# Mutating a minibinder against a HotDog ACOT-type protein

The target is a HotDog ACOT-type domain-containing protein from Victivallales.

Target sequence: MSQSPEQLPFFLGSRLVKELDLGVGGNLYGGRMLDFTAEQAAIHAARCTGESHPVGYRFSEFYLTRPVKAGEILDFYAGKPEFGRSSVTFSIEARVGGERALRGECTFVAIGPDGRKKALKERKP

Starting binder sequence: SSLPYLFAFGALRFEPSAYLPDDDGGQEELEKASEAQAKIYKKLHKELDKAETLEEIQKVAEKAQEASARFRAFLEDLFDRYFAHH

The two are predicted to dock like this:
């Protein structure tokens, strides 16, 4: 599988990887990588929908295609958002120096004060 | 509103040759474990599709976090065996 497919169009932000983020073997992987990704995704979902606290709903398999080391910078990108009544879905990726390290797809939902799904405030691509 | 956002819980699929040497079966072990986790998450996604409330979503997320914790423990053990001990 190609290591450097075309970049997704919407830059979300960056994260400096530190020694404290690494697991056994000196790589960033698993839970910490997923934490970084979920944070970027949640911020993007909030901005696309006007929801201050969108709820993560469904995540695809996340493909991790290269190890990430301390000192490297992860750049996060998203694809075009697709909206349902109460949800937003988009592809997400992280790159190190243009090389893709993670890809997946995210869906977030808006939940009202009654604990039930509600219509999105906004649908901003 | 003070509703929290849920953290991502998806199956992790590693490119094994990027993470492990090709000489001890570690790549196959990682692939099999990743496939098993994906099956667990596929079942949890079906439960999530039926959830109508935040409380129901959170219950599925708790199951996913338990599965993720077991997979994390597996990964830590696997990488320790191949990078600390060869």
């Amino acid at each position: 599988m190609s290591q450097s497919p075309e970049q997704l169009p919407f830059f979300l932000g960056s994260r400096l990887v530190k020694e404290l983020d690494l697991g056994v073997g000196g790589n960033l992987y698993g839970g910490r990588m997923l934490d970084f990704t979920a944070e970027q995704a949640a911020i993007h979902a909030a901005r696309c929908t006007g929801e201050s606290h969108p709820v993560g709903y469904r995540f695809s398999e996340f493909y991790l295609t290269r190890p990430v080391k301390a000192g490297e910078i992860l750049d996060f990108y998203a694809g075009k958002p697709e909206f349902g009544r109460s949800s937003v879905t988009f592809s997400i990726e992280a790159r190190v120096g243009g090389e893709r390290a993670l890809r997946g797809e995210c869906t977030f939902v808006a939940i009202g004060p009654d604990g039930r799904k509600k219509a999105l405030k906004e649908r901003k691509p | 509103s003070s509703l929290p956002y849920l953290f991502a819980f998806g199956a992790l699929r590693f490119e094994p040759s990027a993470y492990l040497p090709d000489d001890d079966g570690g790549q196959e072990e990682l692939e099999k474990a990743s496939e098993a986790q994906a099956k667990i998450y596929k079942k949890l996604h079906k439960e999530l599709d039926k959830a109508e409330t935040l409380e129901e979503i959170q219950k599925v997320a708790e199951k996913a976090q338990e599965a993720s914790a077991r997979f994390r423990a597996f990964l830590e053990d696997l990488f320790d065996r191949y990078f600390a001990h060869h």

Nothing here rests on measurement: every structure and every effect on binding is a prediction.

Trial 1. The binder mutation p.Phe79Ser is predicted to weaken binding. In the starting design, our first parent, Phe79 extends from the second helix to rest against the target's Val24 and Tyr29. Serine is small and polar, and probably cannot cover this nonpolar patch. The variant has no reliable modelled pose, so its contacts are unknown, and the parent stays.

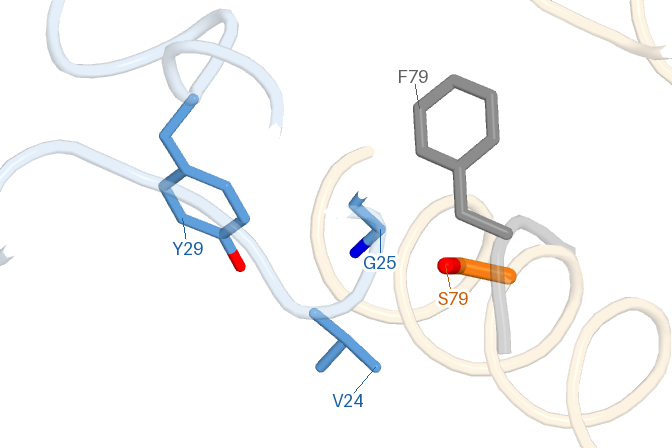
The p.Phe79Ser site with target Val24, Gly25 and Tyr29; in close-ups, the old side chain is gray, the new one orange and target residues blue. Throughout, dashed lines are the polar contacts of just the one model drawn; the text follows the consensus of the predictions, so the two can differ.

Trial 2. With p.Asp49Trp, in the first helix, predicted binding is essentially unchanged. Aspartate's salt bridge to target Arg58 gives way to packing and a backbone hydrogen bond with target Tyr57, while binder Leu6, Phe7 and Ile57 pick up contacts. These gains may simply offset the lost charge pair. The mutation is not kept.

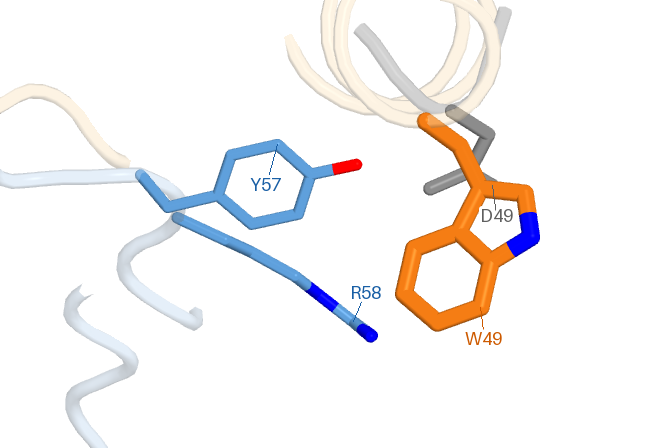
The p.Asp49Trp site beside target Tyr57 and Arg58.

Trial 3. In the binder's strand, p.Phe14Tyr is predicted to strengthen binding. The ring still lies against target Leu64 but leaves target Tyr29. Elsewhere, binder Leu12 and Ala38 gain contacts with target Leu34 and Glu61, respectively, while binder Glu15 and Leu48 lose some packing. The added hydroxyl has no evident partner in this model, so the contacts do not clearly explain the gain. This variant becomes the parent.

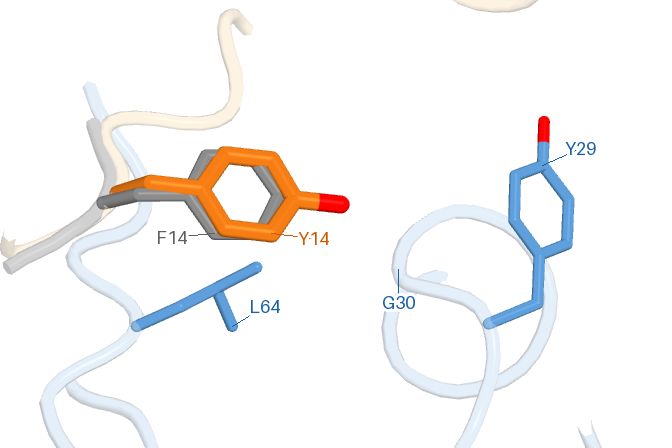
The p.Phe14Tyr site with target Tyr29, Gly30 and Leu64.

Trial 4. When p.Leu12Asp and p.Glu76Leu come together, computed binding goes down sharply. The strand's Leu12 nestles among target Gly30, Leu34 and Leu64, whereas aspartate only grazes target Phe62. On the second helix, Leu76 fails to maintain glutamate's contact with target Val24. Putting a charge into a hydrophobic site is the likelier problem, although neither mutation is tested alone. Both are dropped.

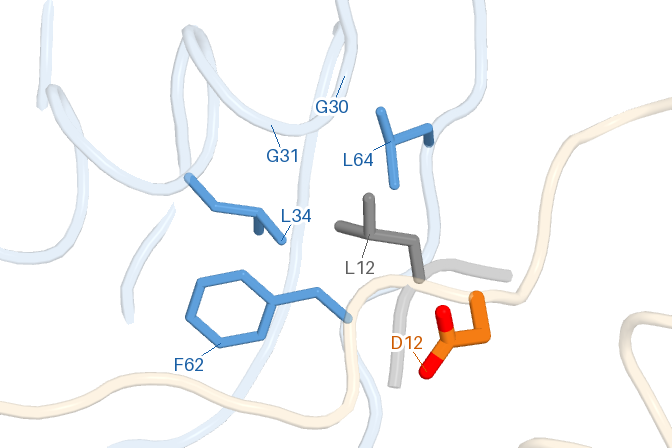
The p.Leu12Asp site among target Gly30, Gly31, Leu34, Phe62 and Leu64.

Trial 5. Pairing p.Arg13Glu with p.Glu76Ile lowers predicted affinity. Binder position 13 keeps its backbone hydrogen bonds to target Phe62 and Leu64 and its packing against Tyr63, but loses the salt bridge to target Glu61. Like charges now sit near each other and may repel. Binder Ile76 also makes little contact with target Val24, and other packing shifts, so the blame may be shared. The parent stands.

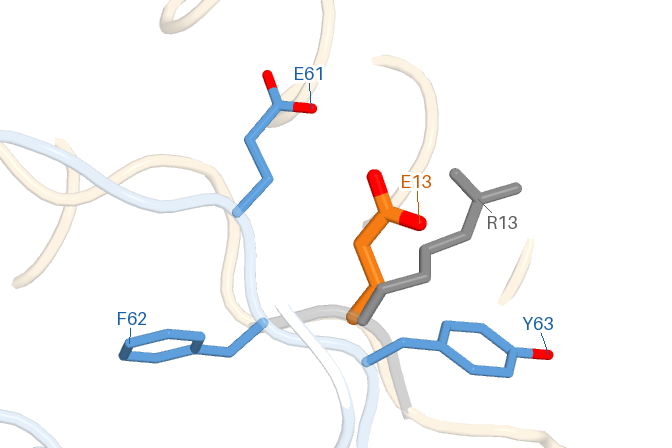
The p.Arg13Glu site alongside target Glu61, Phe62 and Tyr63.

Trial 6. The loop mutations p.Tyr5Ile and p.Tyr19Glu are predicted to impair binding severely. In the parent, Tyr5 touches target Val55 and pairs its backbone with target Gly56. Binder Tyr19 lies across target Leu64, Arg66 and Pro67, hydrogen bonding to the Arg66 backbone. Losing both broad rings plausibly loosens two separate anchors, but the variant cannot be placed with confidence. It is set aside.

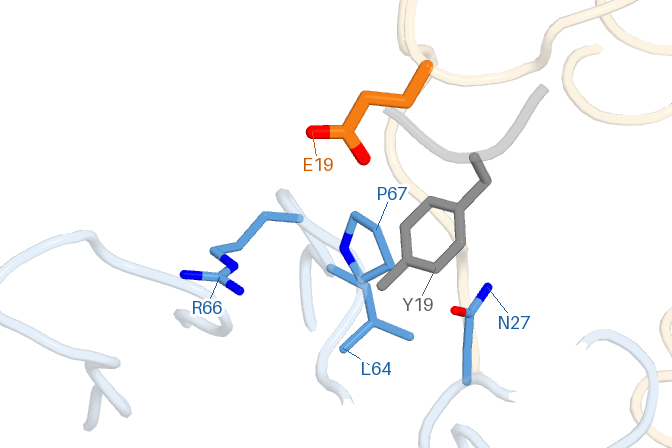
The p.Tyr19Glu site, with the variant laid onto the parent's pose, near target Asn27, Leu64, Arg66 and Pro67.

Trial 7. With p.Leu6Ile and p.Phe9Ile, in the binder's N-terminal loop, predicted binding is improved. Ile6 keeps leucine's contact with target Ala38 and adds Ala42. Where Phe9 only skimmed the surface, Ile9 forms a backbone hydrogen bond with target Phe59. Binder Ala8 also reaches target Leu34, and binder Leu48 regains target Arg58. Beta-branched residues favor extended backbones, which may help seat this loop. The two mutations enter the parent together and share the credit.

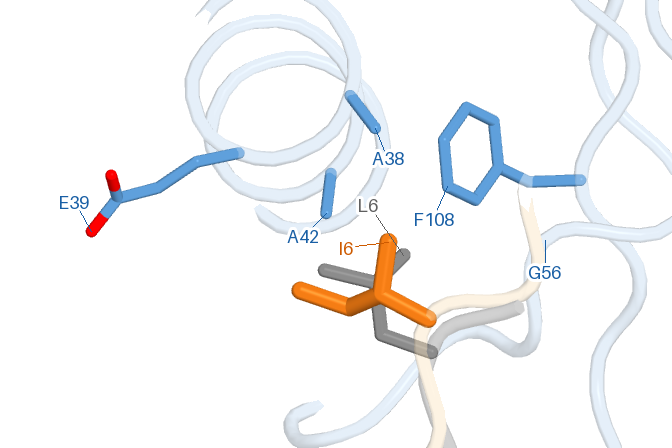
The p.Leu6Ile site with target Ala38, Glu39, Ala42, Gly56 and Phe108.

Trial 8. Combining p.Arg13Phe with the reversion p.Tyr14Phe reduces predicted binding. Binder Phe13 retains the strand's backbone bonds and touches target Glu61 and Tyr63, but cannot form a salt bridge, while Phe14 hardly reaches target Leu64. The binder shifts, rearranging its N-terminal contacts and breaking the bond from Ile9 to target Phe59. Either mutation could contribute, and neither is retained.

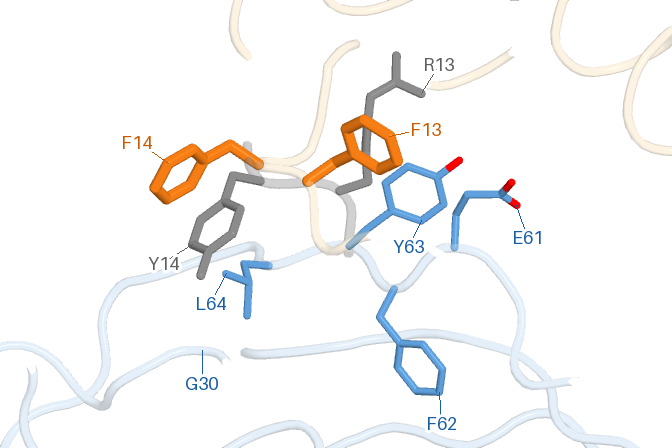
The p.Arg13Phe and p.Tyr14Phe sites with target Gly30, Glu61, Phe62, Tyr63 and Leu64.

Trial 9. After p.Ala11Asp and p.Leu48Glu, predicted affinity is much lower. Just before the binder's strand, Asp11 preserves the backbone bond to target Phe62 but may be repelled by target Glu61. In the first helix, Glu48 trades leucine's packing against target Tyr57 and Arg58, and its backbone bond to Tyr57, for a salt bridge with Arg58. Binder Ile6, Ala8 and Ile9 lose contacts too. The new charge pair apparently cannot repay these costs, and the parent remains.

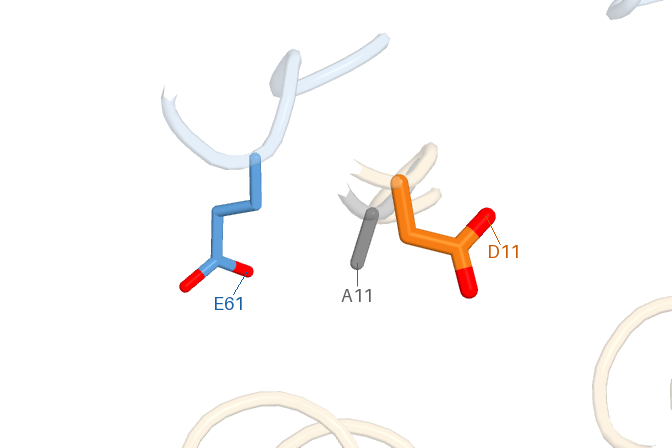
The p.Ala11Asp site next to target Glu61.

Trial 10. Between the binder's helices, p.Thr53Ser leaves predicted binding about the same. Threonine leans on target Arg116, while serine, a methyl group smaller, only brushes Gly115 and Arg116. That packing seems to matter little. The parent keeps Thr53.

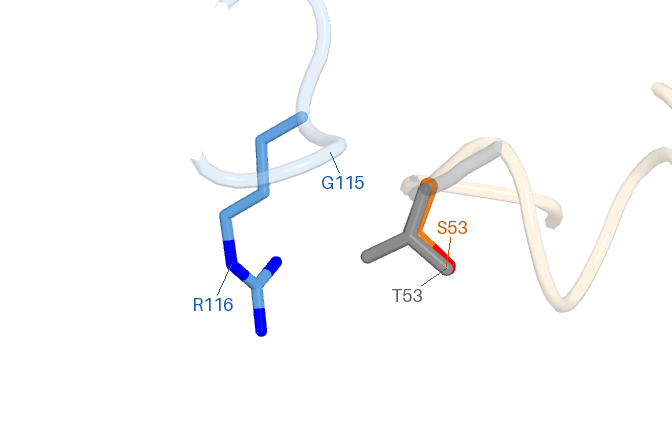
The p.Thr53Ser site beside target Gly115 and Arg116.

Trial 11. With p.Ser2Asn and p.Ala8Lys in the N-terminal loop, computed binding goes up. Binder Ser2 had no stable partner, but Asn2 makes a backbone hydrogen bond with target His53. Lys8 keeps alanine's contacts with target Leu34 and Phe59, adds Ala38 and forms a salt bridge with Asp35. Binder Arg13 also gains packing against target Glu61. Lysine seems well suited to a nonpolar surface bordered by an acid, although its effect cannot be separated from asparagine's. Both join the parent.

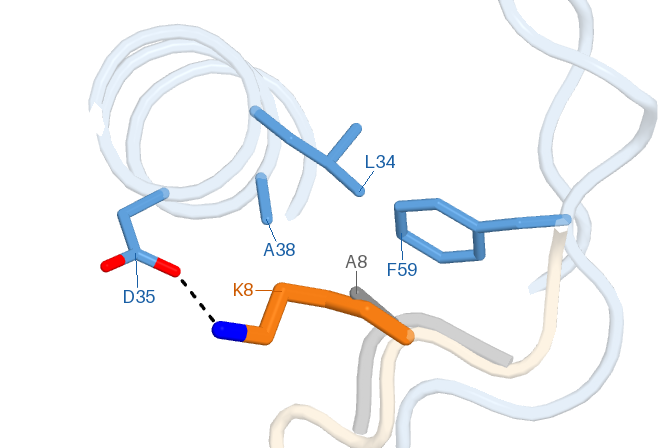
The p.Ala8Lys site with target Leu34, Asp35, Ala38 and Phe59.

Trial 12. Together, p.Tyr19Ser and p.Asp80Trp are predicted to weaken binding greatly. Serine is probably too small to replace the tyrosine ring across target Leu64, Arg66 and Pro67. Asp80, on the binder's second helix, has only a glancing contact with target Val24, though a bulky tryptophan could cause trouble of its own. As in the earlier trial that removed Tyr19, no dependable pose emerges. The pair is discarded.

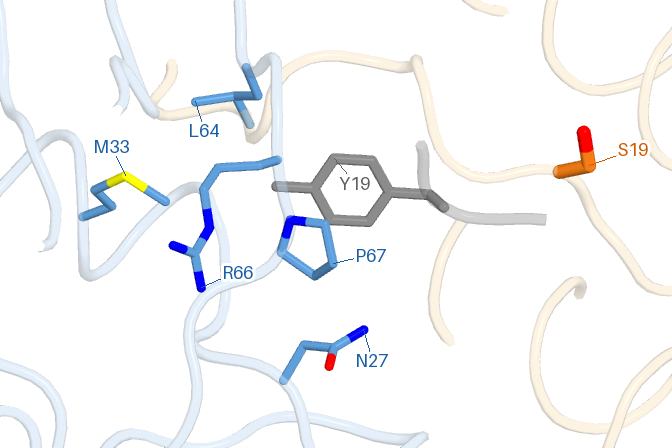
The p.Tyr19Ser site, with the variant laid onto the parent's pose, near target Asn27, Met33, Leu64, Arg66 and Pro67.

Trial 13. With p.Tyr14Phe and p.Glu76Pro, predicted binding is greatly reduced. In this parent, Tyr14 hydrogen bonds to the backbone of target Gly30; phenylalanine loses that bond while still touching target Leu64. Binder Pro76 retains little contact with target Val24 and, lacking a backbone amide hydrogen, may disrupt the second helix. Both effects could matter, and the parent is retained.

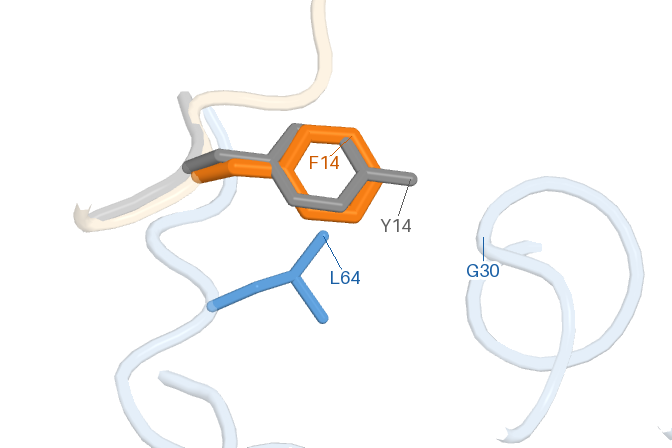
The p.Tyr14Phe site with target Gly30 and Leu64.

Trial 14. The second-helix mutations p.Arg70Lys and p.Asp80Lys make no appreciable difference to predicted affinity. Neither residue at binder position 70 engages the target consistently, and position 80 merely skirts target Val24 with either charge. Their peripheral location probably explains the tolerance. Neither mutation is carried forward.

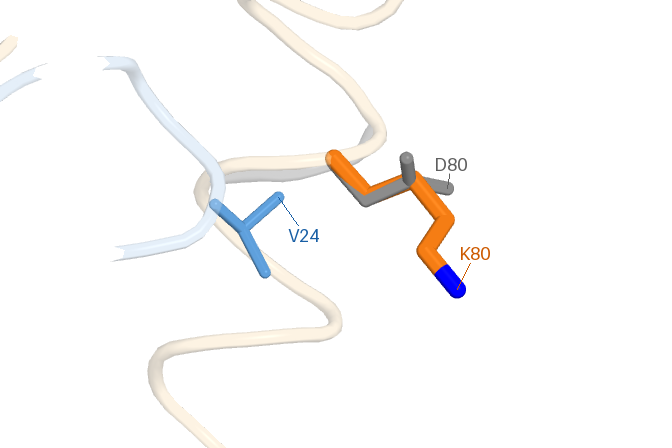
The p.Asp80Lys site near target Val24.

Trial 15. Introducing p.Pro4Phe and p.Asp49Glu leaves computed binding roughly level. Binder Pro4 scarcely meets target His53, whereas phenylalanine settles against both His53 and Ala42. Meanwhile, binder Glu49 loses the salt bridge to target Arg58 despite keeping the charge, and only grazes target Tyr57. The changes may cancel, or each may matter little. The parent stays as it is.

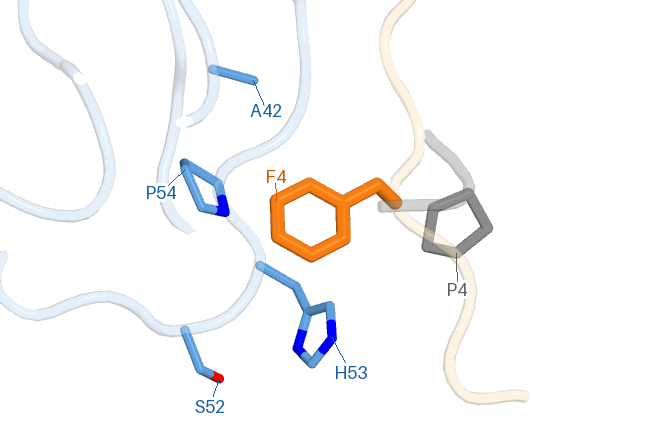
The p.Pro4Phe site with target Ala42, Ser52, His53 and Pro54.

Trial 16. The combination of p.Ala18Trp and p.Leu54Arg is predicted to impair binding heavily. In a binder loop, Ala18 sits at the fringe of target Thr65, Arg66 and Pro67, where tryptophan might crowd the neighboring binder Tyr19. Leu54, in the second helix, contacts target Val55 and shares a backbone bond with target Gly115; a charged arginine may suit that spot poorly. Without a trustworthy pose for the variant, both explanations are tentative. Neither mutation is kept.

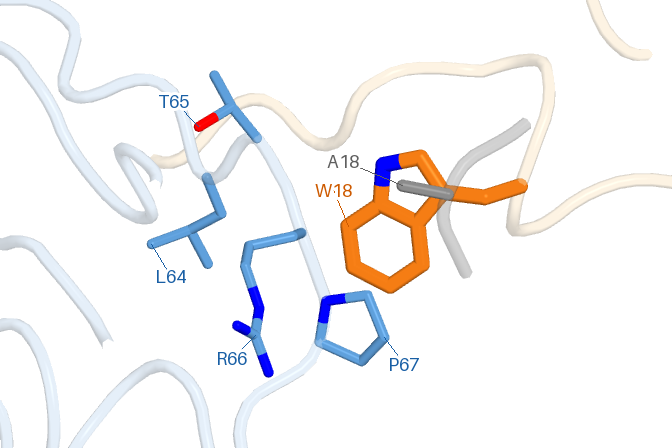
The p.Ala18Trp site beside target Leu64, Thr65, Arg66 and Pro67.

The best design overall comes from trial 11 and carries p.Ser2Asn, p.Leu6Ile, p.Ala8Lys, p.Phe9Ile and p.Phe14Tyr. Its predicted binding is far stronger than the starting design's, and its interface is modelled with confidence.

Final binder sequence: SNLPYIFKIGALRYEPSAYLPDDDGGQEELEKASEAQAKIYKKLHKELDKAETLEEIQKVAEKAQEASARFRAFLEDLFDRYFAHH

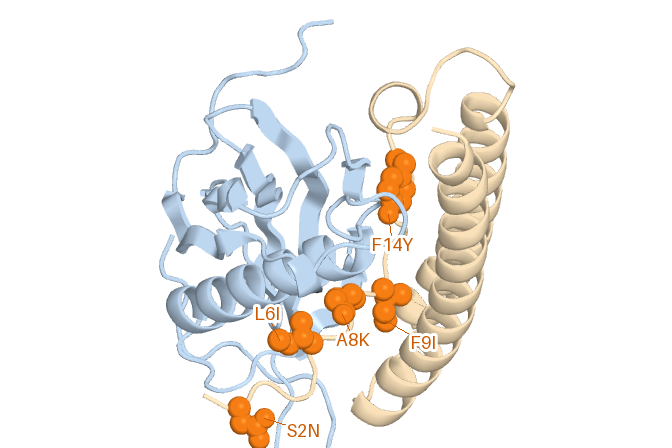
The whole final complex, with the target pale blue, the binder pale orange and side chains that differ from the start as orange spheres.

What does this target want from a binder? The predictions favor an extended segment whose backbone, at positions 5, 9, 11, 13 and 15, pairs with target Gly56, Phe59, Phe62 and Leu64. Along it, they favor isoleucine at 6 and 9, a hydrophobic Leu12, and positive side chains at 8 and 13 facing target Asp35 and Glu61. Binder Asn2 adds a bond to target His53. Tyrosine at 14, which reaches target Gly30 in the final model, is the only gain traced to a single mutation.

Beyond that segment, the models favor aromatic rings at binder position 19, across target Leu64, Arg66 and Pro67, and at 79, against target Val24. They also favor keeping leucines at 48 and 54, against target Tyr57 and Val55. Binder positions 49, 53 and 70 appear more forgiving.

The predictions argue against acids at binder positions 11, 12, 13 and 48, small or charged replacements for the aromatic anchors, proline within the second helix, bulk at 18 and charge at 54. Apart from serine at 79, these warnings come from paired mutations, so each is a likely hazard whose individual cost remains uncertain.